The target was coiled-coil-helix-coiled-coil-helix domain-containing protein 7 from Neoptera.

Target sequence: MAKNGDSNPCLQEQKISLKCLQEHFGDKTKCDPQIENYKDCKTFWYNICKERKANNIKPVLPPLEERIKIKKEYLSSH

Starting binder sequence: MLKKILKELKKKRKEIVKDFFGDNPDVDEKKFTGQLIKYMAVIVRKIVADAMGEDPKEPDKLSKKTRKLIKEVNKIEEKLLKEAVKEFLAQ

The two are predicted to dock like this:
């Protein structure tokens, strides 16, 4: 998808985190689960992209359909 | 007091740009800058209202002086936020 979802694999988690911070006037201590979830999402896809870049795989960020499969496999293994 | 307000806002602006874009540089700058502008407007209201001794949770009850200051500070912060996003993504 050429829109925000295609270029930002963590768009939903980002929106959730930002909405929580807006509701609490930037008080991160009231949004720890949302912020942690967003951070974990960023770390997960950063590591995927890092491995693909190292192996000369393109595109570096997998397309949306492949990202869904990758995430499903990761979650099924805990 | 404006100087203190702007200094605290600079801190919050740098924090949210880093947290928002951090390890994901492929984000569409223009679309997501709008989200950050909305967030900073909430932060501006909190910092300005707190400095004026007023309740940021009651925007309809803010004094005319406070609302005018918020409007002026928001104009400044929108420009600075756009610049900060561009600088962060150019690294």
């Amino acid at each position: 998808m050429a829109k925000n979802g295609d270029s930002n694999p963590c768009l939903q988690e980002q929106k959730i985190s930002l909405k929580c911070l807006q509701e609490h006037f930037g008080d991160k201590t009231k949004c720890d689960p949302q912020i942690e979830n967003y951070k974990d999402c960023k770390t997960f896809w950063y590591n995927i992209c890092k491995e693909r870049k190292a192996n000369n795989i393109k595109p570096v960020l997998p397309p949306l359909e492949e990202r869904i499969k990758i995430k499903k496999e990761y979650l099924s293994s805990h | 007091m404006l100087k203190k307000i702007l200094k605290e806002l600079k801190k919050k602006r740098k924090e949210i740009v880093k947290d928002f874009f951090g390890d994901n540089p492929d984000v569409d700058e223009k679309k997501f800058t709008g989200q950050l502008i909305k967030y900073m407007a909430v932060i501006v209201r909190k910092i300005v209202a707190d400095a004026m001794g007023e309740d940021p949770k009651e925007p309809d009850k803010l004094s005319k002086k406070t609302r005018k200051l918020i409007k002026e500070v928001n104009k400044i912060e929108e420009k600075l936020l756009k610049e900060a996003v561009k600088e962060f993504l150019a690294q």

All structures and binding effects described here were predicted by computation, and none was measured.

## Trial 1: Glutamate at 24

The binder change p.Asn24Glu left predicted affinity about the same. This loop residue traded a hydrogen bond to target Asn8 for one to target Tyr38, apparently an even exchange. The starting design remained the running best.

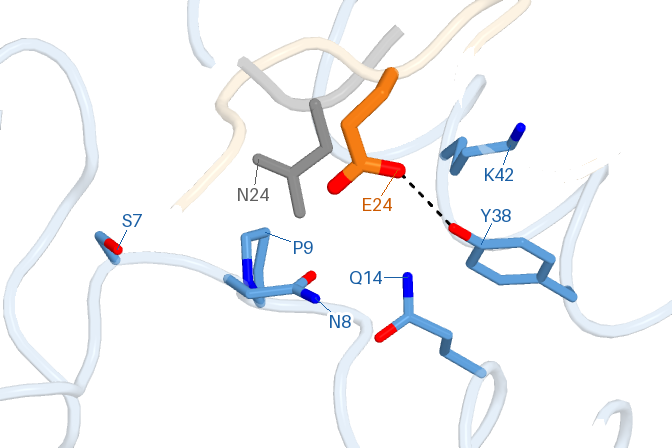
The p.Asn24Glu site, with the old side chain in gray, the new one in orange and target residues, including Asn8 and Tyr38, in blue. Throughout, dashed lines are the polar contacts of just the one model drawn; the text follows the consensus of the predictions, so the two can differ.

## Trial 2: Aspartate at 24

With p.Asn24Asp, predicted affinity again held steady. Aspartate only grazed target Asn8, where asparagine had made a hydrogen bond, suggesting that the bond contributed little.

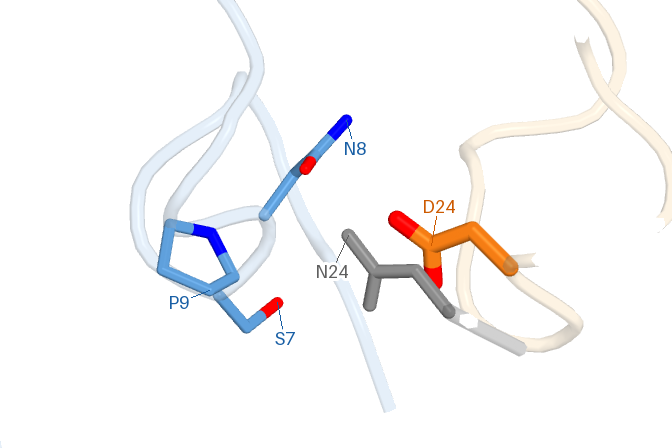
The p.Asn24Asp site beside target Ser7, Asn8 and Pro9.

## Trial 3: Positions 20, 23 and 57

The combination p.Phe20Pro + p.Asp23Val + p.Lys57Asn brought a large predicted loss, and the binder could not be placed reliably. Previously, binder Phe20 had rested against target Gln14 and Leu18, and binder Lys57 against target Phe25, while binder Asp23 had lacked a steady partner. Proline may have disrupted the first helix, although no change was isolated.

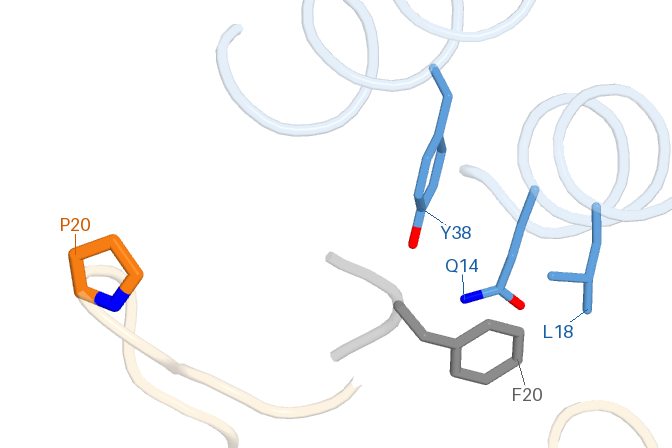
The p.Phe20Pro site, overlaid on the earlier pose, with target Gln14, Leu18 and Tyr38.

## Trial 4: Leucine at 39

Predicted affinity rose with p.Tyr39Leu, which became the running best. On the binder's second helix, tyrosine had touched target Leu18, Leu21, Gln22 and Gly26, of which leucine kept only Leu21 and Gln22.

Elsewhere, hydrogen bonds involving backbone atoms formed from binder Lys12 to target Gly26 and from binder Gly22 to target Lys42, while binder Pro25 met target Pro9. The smaller hydrophobic side chain may have let the binder settle more comfortably.

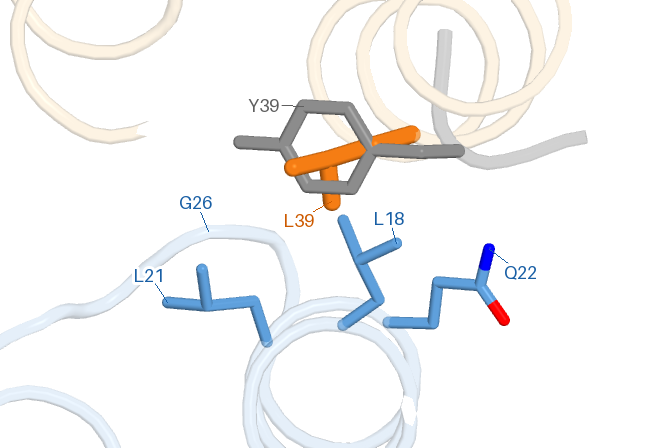
The p.Tyr39Leu site with target Leu18, Leu21, Gln22 and Gly26.

## Trial 5: Positions 13, 20 and 26

With p.Arg13Ile + p.Phe20His + p.Asp26Phe, predicted affinity fell sharply, and no dependable pose emerged. In the running best, Arg13 had made no lasting contact, Asp26 had touched target Ser7, and Phe20 had nestled among target Ser17, Leu18, Leu21 and Tyr38. Polar histidine plausibly suited that largely hydrophobic patch poorly.

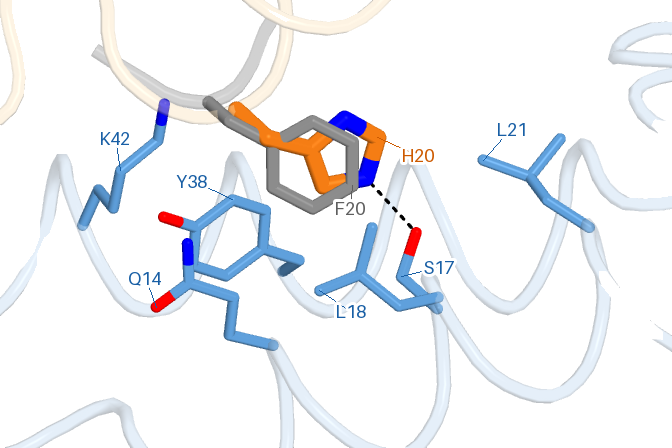
The p.Phe20His site near target Ser17, Leu18, Leu21 and Tyr38.

## Trial 6: Phenylalanine at 26

Alone, p.Asp26Phe made no appreciable difference to predicted affinity and was not kept. The loop residue exchanged target Ser7 for target Pro9, Trp45, Tyr46, Cys49 and Leu61, while binder Pro25 lost target Pro9. A broader contact thus did not guarantee a gain. The result also suggested that the previous trial's loss involved binder position 13 or 20.

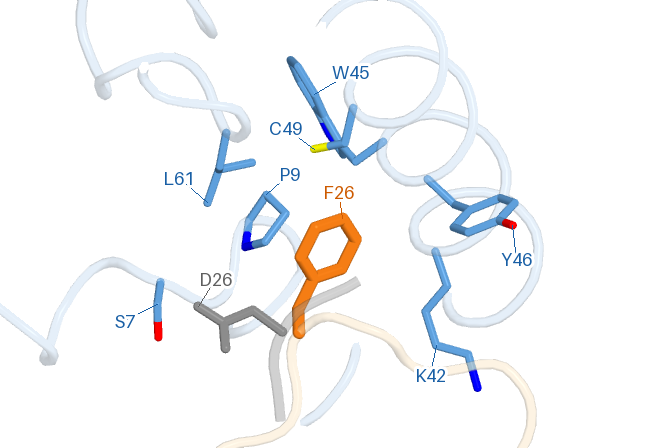
The p.Asp26Phe site with target Ser7, Pro9, Trp45, Tyr46, Cys49 and Leu61.

## Trial 7: Asparagine at 39

A large predicted loss followed p.Leu39Asn, leaving the binder's placement uncertain. Leucine had lain against target Leu21 and Gln22. Asparagine is similar in size but polar and less favorable in helices, so leucine's advantage over tyrosine probably depended on more than being smaller.

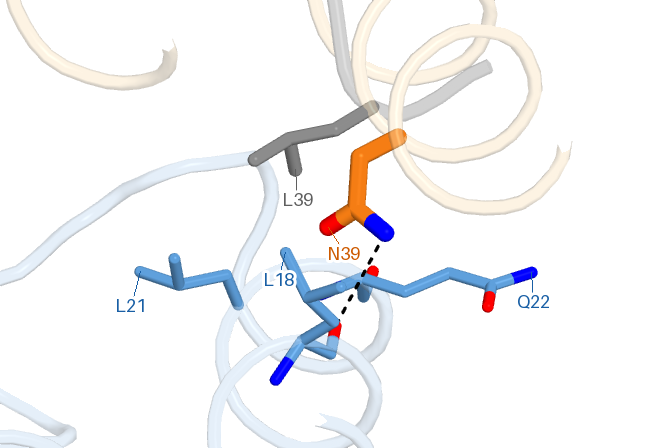
The p.Leu39Asn site beside target Leu18, Leu21 and Gln22.

## Trial 8: Positions 20, 23 and 35

Predicted affinity stayed level with p.Phe20Met + p.Asp23Tyr + p.Gln35Asp, so the running best stood. Binder Met20 retained target Ser17, Leu18 and Tyr38, adding a backbone hydrogen bond with the last, but lost target Leu21. Binder Tyr23 leaned on target Lys42, which aspartate had only brushed, and binder Asp35 kept target Leu18. Flexible, hydrophobic methionine seemed a workable substitute for phenylalanine in this combination.

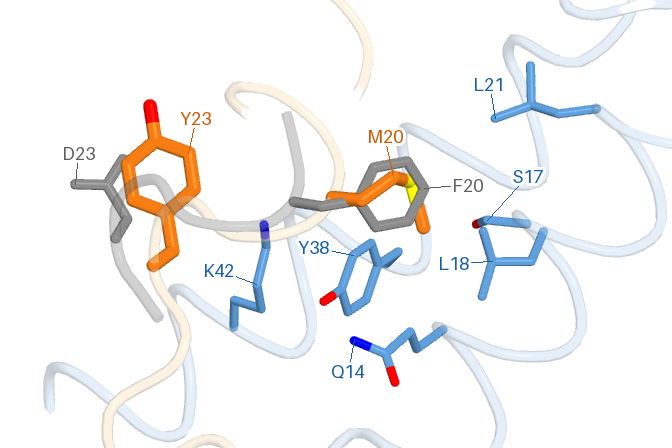
The p.Phe20Met + p.Asp23Tyr sites with target Ser17, Leu18, Tyr38 and Lys42.

## Trial 9: Positions 12, 15 and 46

The changes p.Lys12Ser + p.Glu15Gly + p.Lys46Tyr gave a predicted loss. Binder Ser12 lacked lysine's hydrogen bond to the target Gly26 backbone, and position 15 stayed marginal to target Lys28. Binder Tyr46 still met target Phe25, but binder Pro56 no longer did. Either missing contact, or glycine's tendency to loosen helices, could have contributed. A new salt bridge from binder Asp19 to target Lys39 apparently did not compensate.

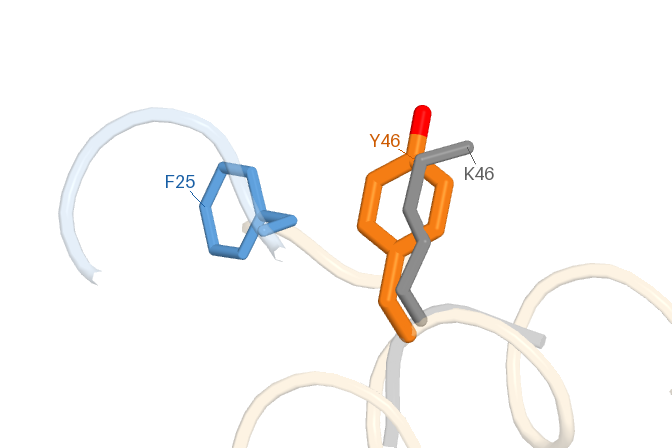
The p.Lys46Tyr site beside target Phe25.

## Trial 10: Positions 20, 36 and 45

Predicted affinity fell steeply with p.Phe20Trp + p.Leu36Phe + p.Arg45Asp. Tryptophan kept phenylalanine's partners and added target Gln14, while binder positions 36 and 45 lost faint contacts with target Leu18 and Phe25, respectively. Hydrogen bonds from binder Asp19 and Gly22 to target Lys42 disappeared, as did one from binder Asn24 to target Tyr38. The bulkier ring may have displaced the adjoining loop, though the other changes could also have mattered.

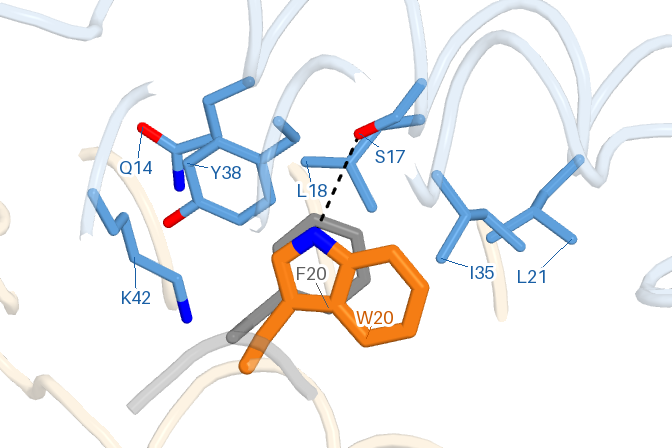
The p.Phe20Trp site among target Gln14, Ser17, Leu18, Leu21 and Tyr38.

## Trial 11: Leucine at 32

The change p.Phe32Leu produced a large predicted gain and joined Leu39 in the running best. Phenylalanine on the second helix had pressed against target Gln14, which leucine scarcely reached. Binder Pro25 picked up target Lys42, while binder Asn24 lost its hydrogen bond to target Tyr38. Relief of crowding was possible, but the contacts did not explain so large a gain.

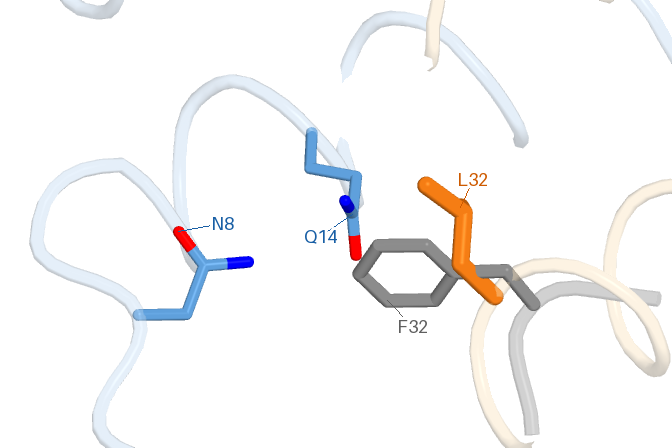
The p.Phe32Leu site with target Asn8 and Gln14.

## Trial 12: Leucine at 56

With p.Pro56Leu came a large predicted loss and no trustworthy pose. Binder Pro56 had sat in a loop against target Phe25. Proline restricts the backbone as well as offering a nonpolar surface, so it may have held a loop shape that leucine could not.

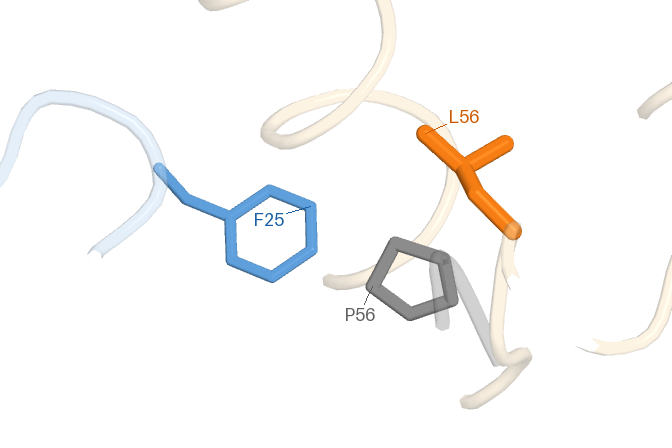
The p.Pro56Leu site, overlaid on the earlier pose, beside target Phe25.

## Trial 13: Positions 22, 26 and 35

Predicted affinity rose with p.Gly22His + p.Asp26Phe + p.Gln35Ala, and all three entered the running best. Binder His22 preserved the backbone hydrogen bond to target Lys42, while Ala35 made lighter contact with target Leu18 than glutamine had. Binder Phe26 left target Ser7, kept Leu61 and spread across Asn8, Pro9, Trp45, Tyr46 and Cys49, a mostly nonpolar surface suited to a ring.

Binder Asn24 regained its bond to target Tyr38, although binder Pro25 lost target Pro9, Lys42 and Trp45. Since p.Asp26Phe alone had been neutral in an earlier background, the gain could not be assigned to it.

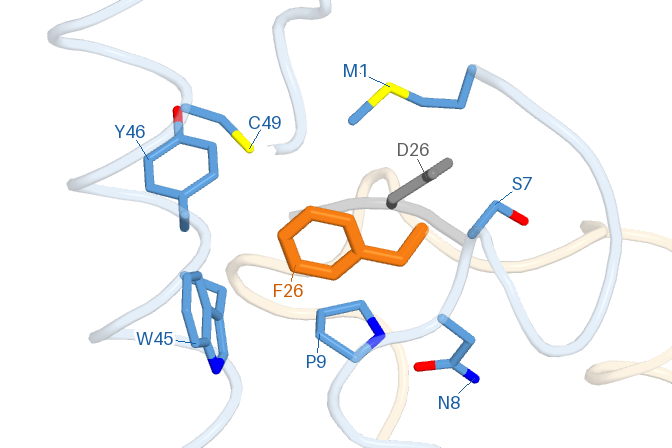
The p.Asp26Phe site among target Asn8, Pro9, Trp45, Tyr46 and Cys49.

## Trial 14: Positions 26, 36 and 45

The set p.Phe26Leu + p.Leu36Trp + p.Arg45Trp caused a large predicted loss. Binder Leu26 retained only target Pro9, Trp45 and Cys49. Binder Trp36 engaged target Leu18 more fully, whereas the binder's new Trp45 found no steady partner. The pose shifted, separating binder Phe20 from target Ser17 and Leu18 and breaking the bond from binder His22 to target Lys42. Added bulk at 36 or reduced coverage at 26 may have unseated the binder.

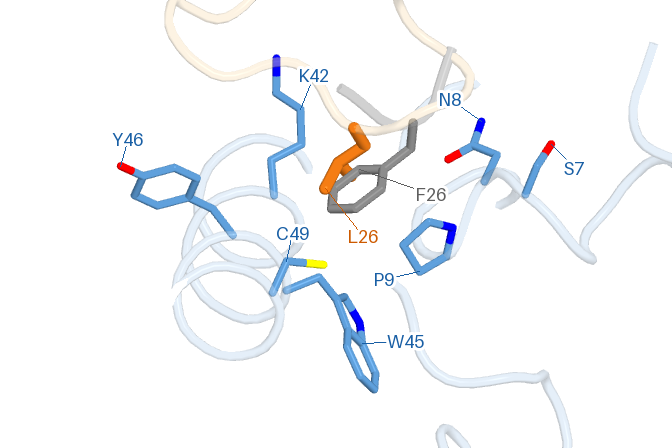
The p.Phe26Leu site with target Asn8, Pro9, Trp45, Tyr46 and Cys49.

## Trial 15: Positions 25, 46 and 56

Predicted affinity fell far with p.Pro25Tyr + p.Lys46Met + p.Pro56Met. Binder Tyr25 kept target Tyr46 and added Cys49, both methionines maintained contact with target Phe25, and binder Phe26 lost target Asn8. These modest differences did not account for the result. Removing two prolines may have made the loops costlier to order on binding.

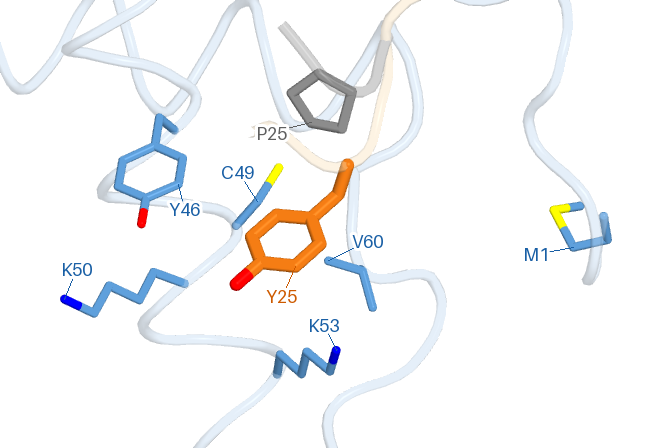
The p.Pro25Tyr site near target Tyr46 and Cys49.

## Trial 16: Positions 19, 20 and 23

For p.Asp19Glu + p.Phe20Leu + p.Asp23Glu, the result was a large predicted loss. Binder Glu19 kept the salt bridge to target Lys28 but lost the backbone hydrogen bond to target Lys42. Binder Leu20 held target Leu18 and Tyr38 while giving up Gln14, Ser17 and Leu21, and binder Glu23 left target Tyr46. Leucine may have underfilled the patch, although its effect was not separated from the others.

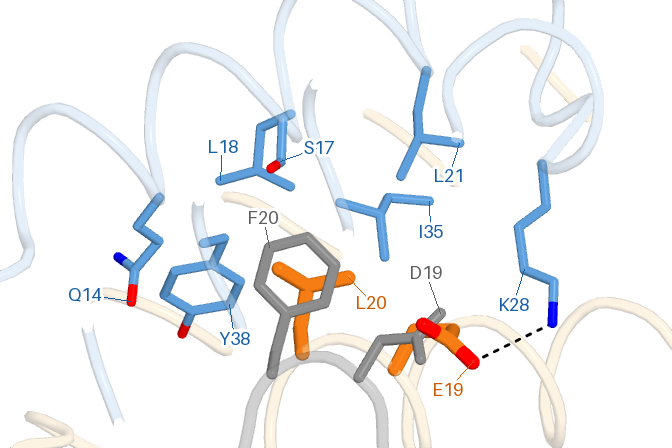
The p.Asp19Glu + p.Phe20Leu sites with target Leu18, Leu21, Lys28 and Tyr38.

## The overall best and what the predictions favored

The overall best came from trial 13 and carried p.Gly22His + p.Asp26Phe + p.Phe32Leu + p.Gln35Ala + p.Tyr39Leu. It showed a large predicted gain over the start, with a confidently modelled interface.

Final binder sequence: MLKKILKELKKKRKEIVKDFFHDNPFVDEKKLTGALIKLMAVIVRKIVADAMGEDPKEPDKLSKKTRKLIKEVNKIEEKLLKEAVKEFLAQ

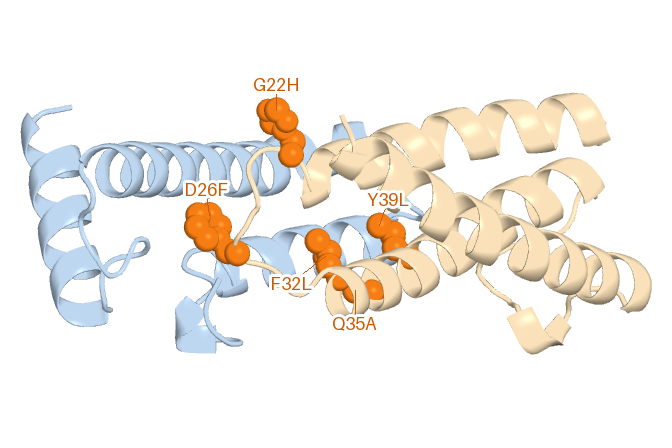
The final complex, with the target in pale blue, the binder in pale orange and side chains that differ from the start as orange spheres.

The predictions favored leucine over the original aromatic residues at binder positions 32 and 39, facing target Gln14 and target Leu21 and Gln22, respectively. These were the only gains traced to single changes. At binder position 20, they favored phenylalanine against target Leu18, Leu21 and Tyr38, with methionine tolerated. Proline, histidine, tryptophan and leucine there all accompanied large predicted losses, though always alongside other changes.

Around that core, the favored design laid Phe26 on the target's Pro9, Trp45 and Tyr46 surface, a gain seen only together with binder His22 and Ala35. It surrounded target Phe25 with binder Val42, Lys46, Pro56 and Lys57. Its polar links ran from binder Lys12 to target Gly26, from binder Asp19 to target Lys28, and from binder Asp19 and His22 to target Lys42.

The predictions argued against polar asparagine at binder position 39, against replacing binder Pro56 and, less directly, against combining an aromatic residue at 36 with the removal of binder Arg45. Overall, they favored hydrophobic side chains sized to each site over bulk that simply touched more of the target.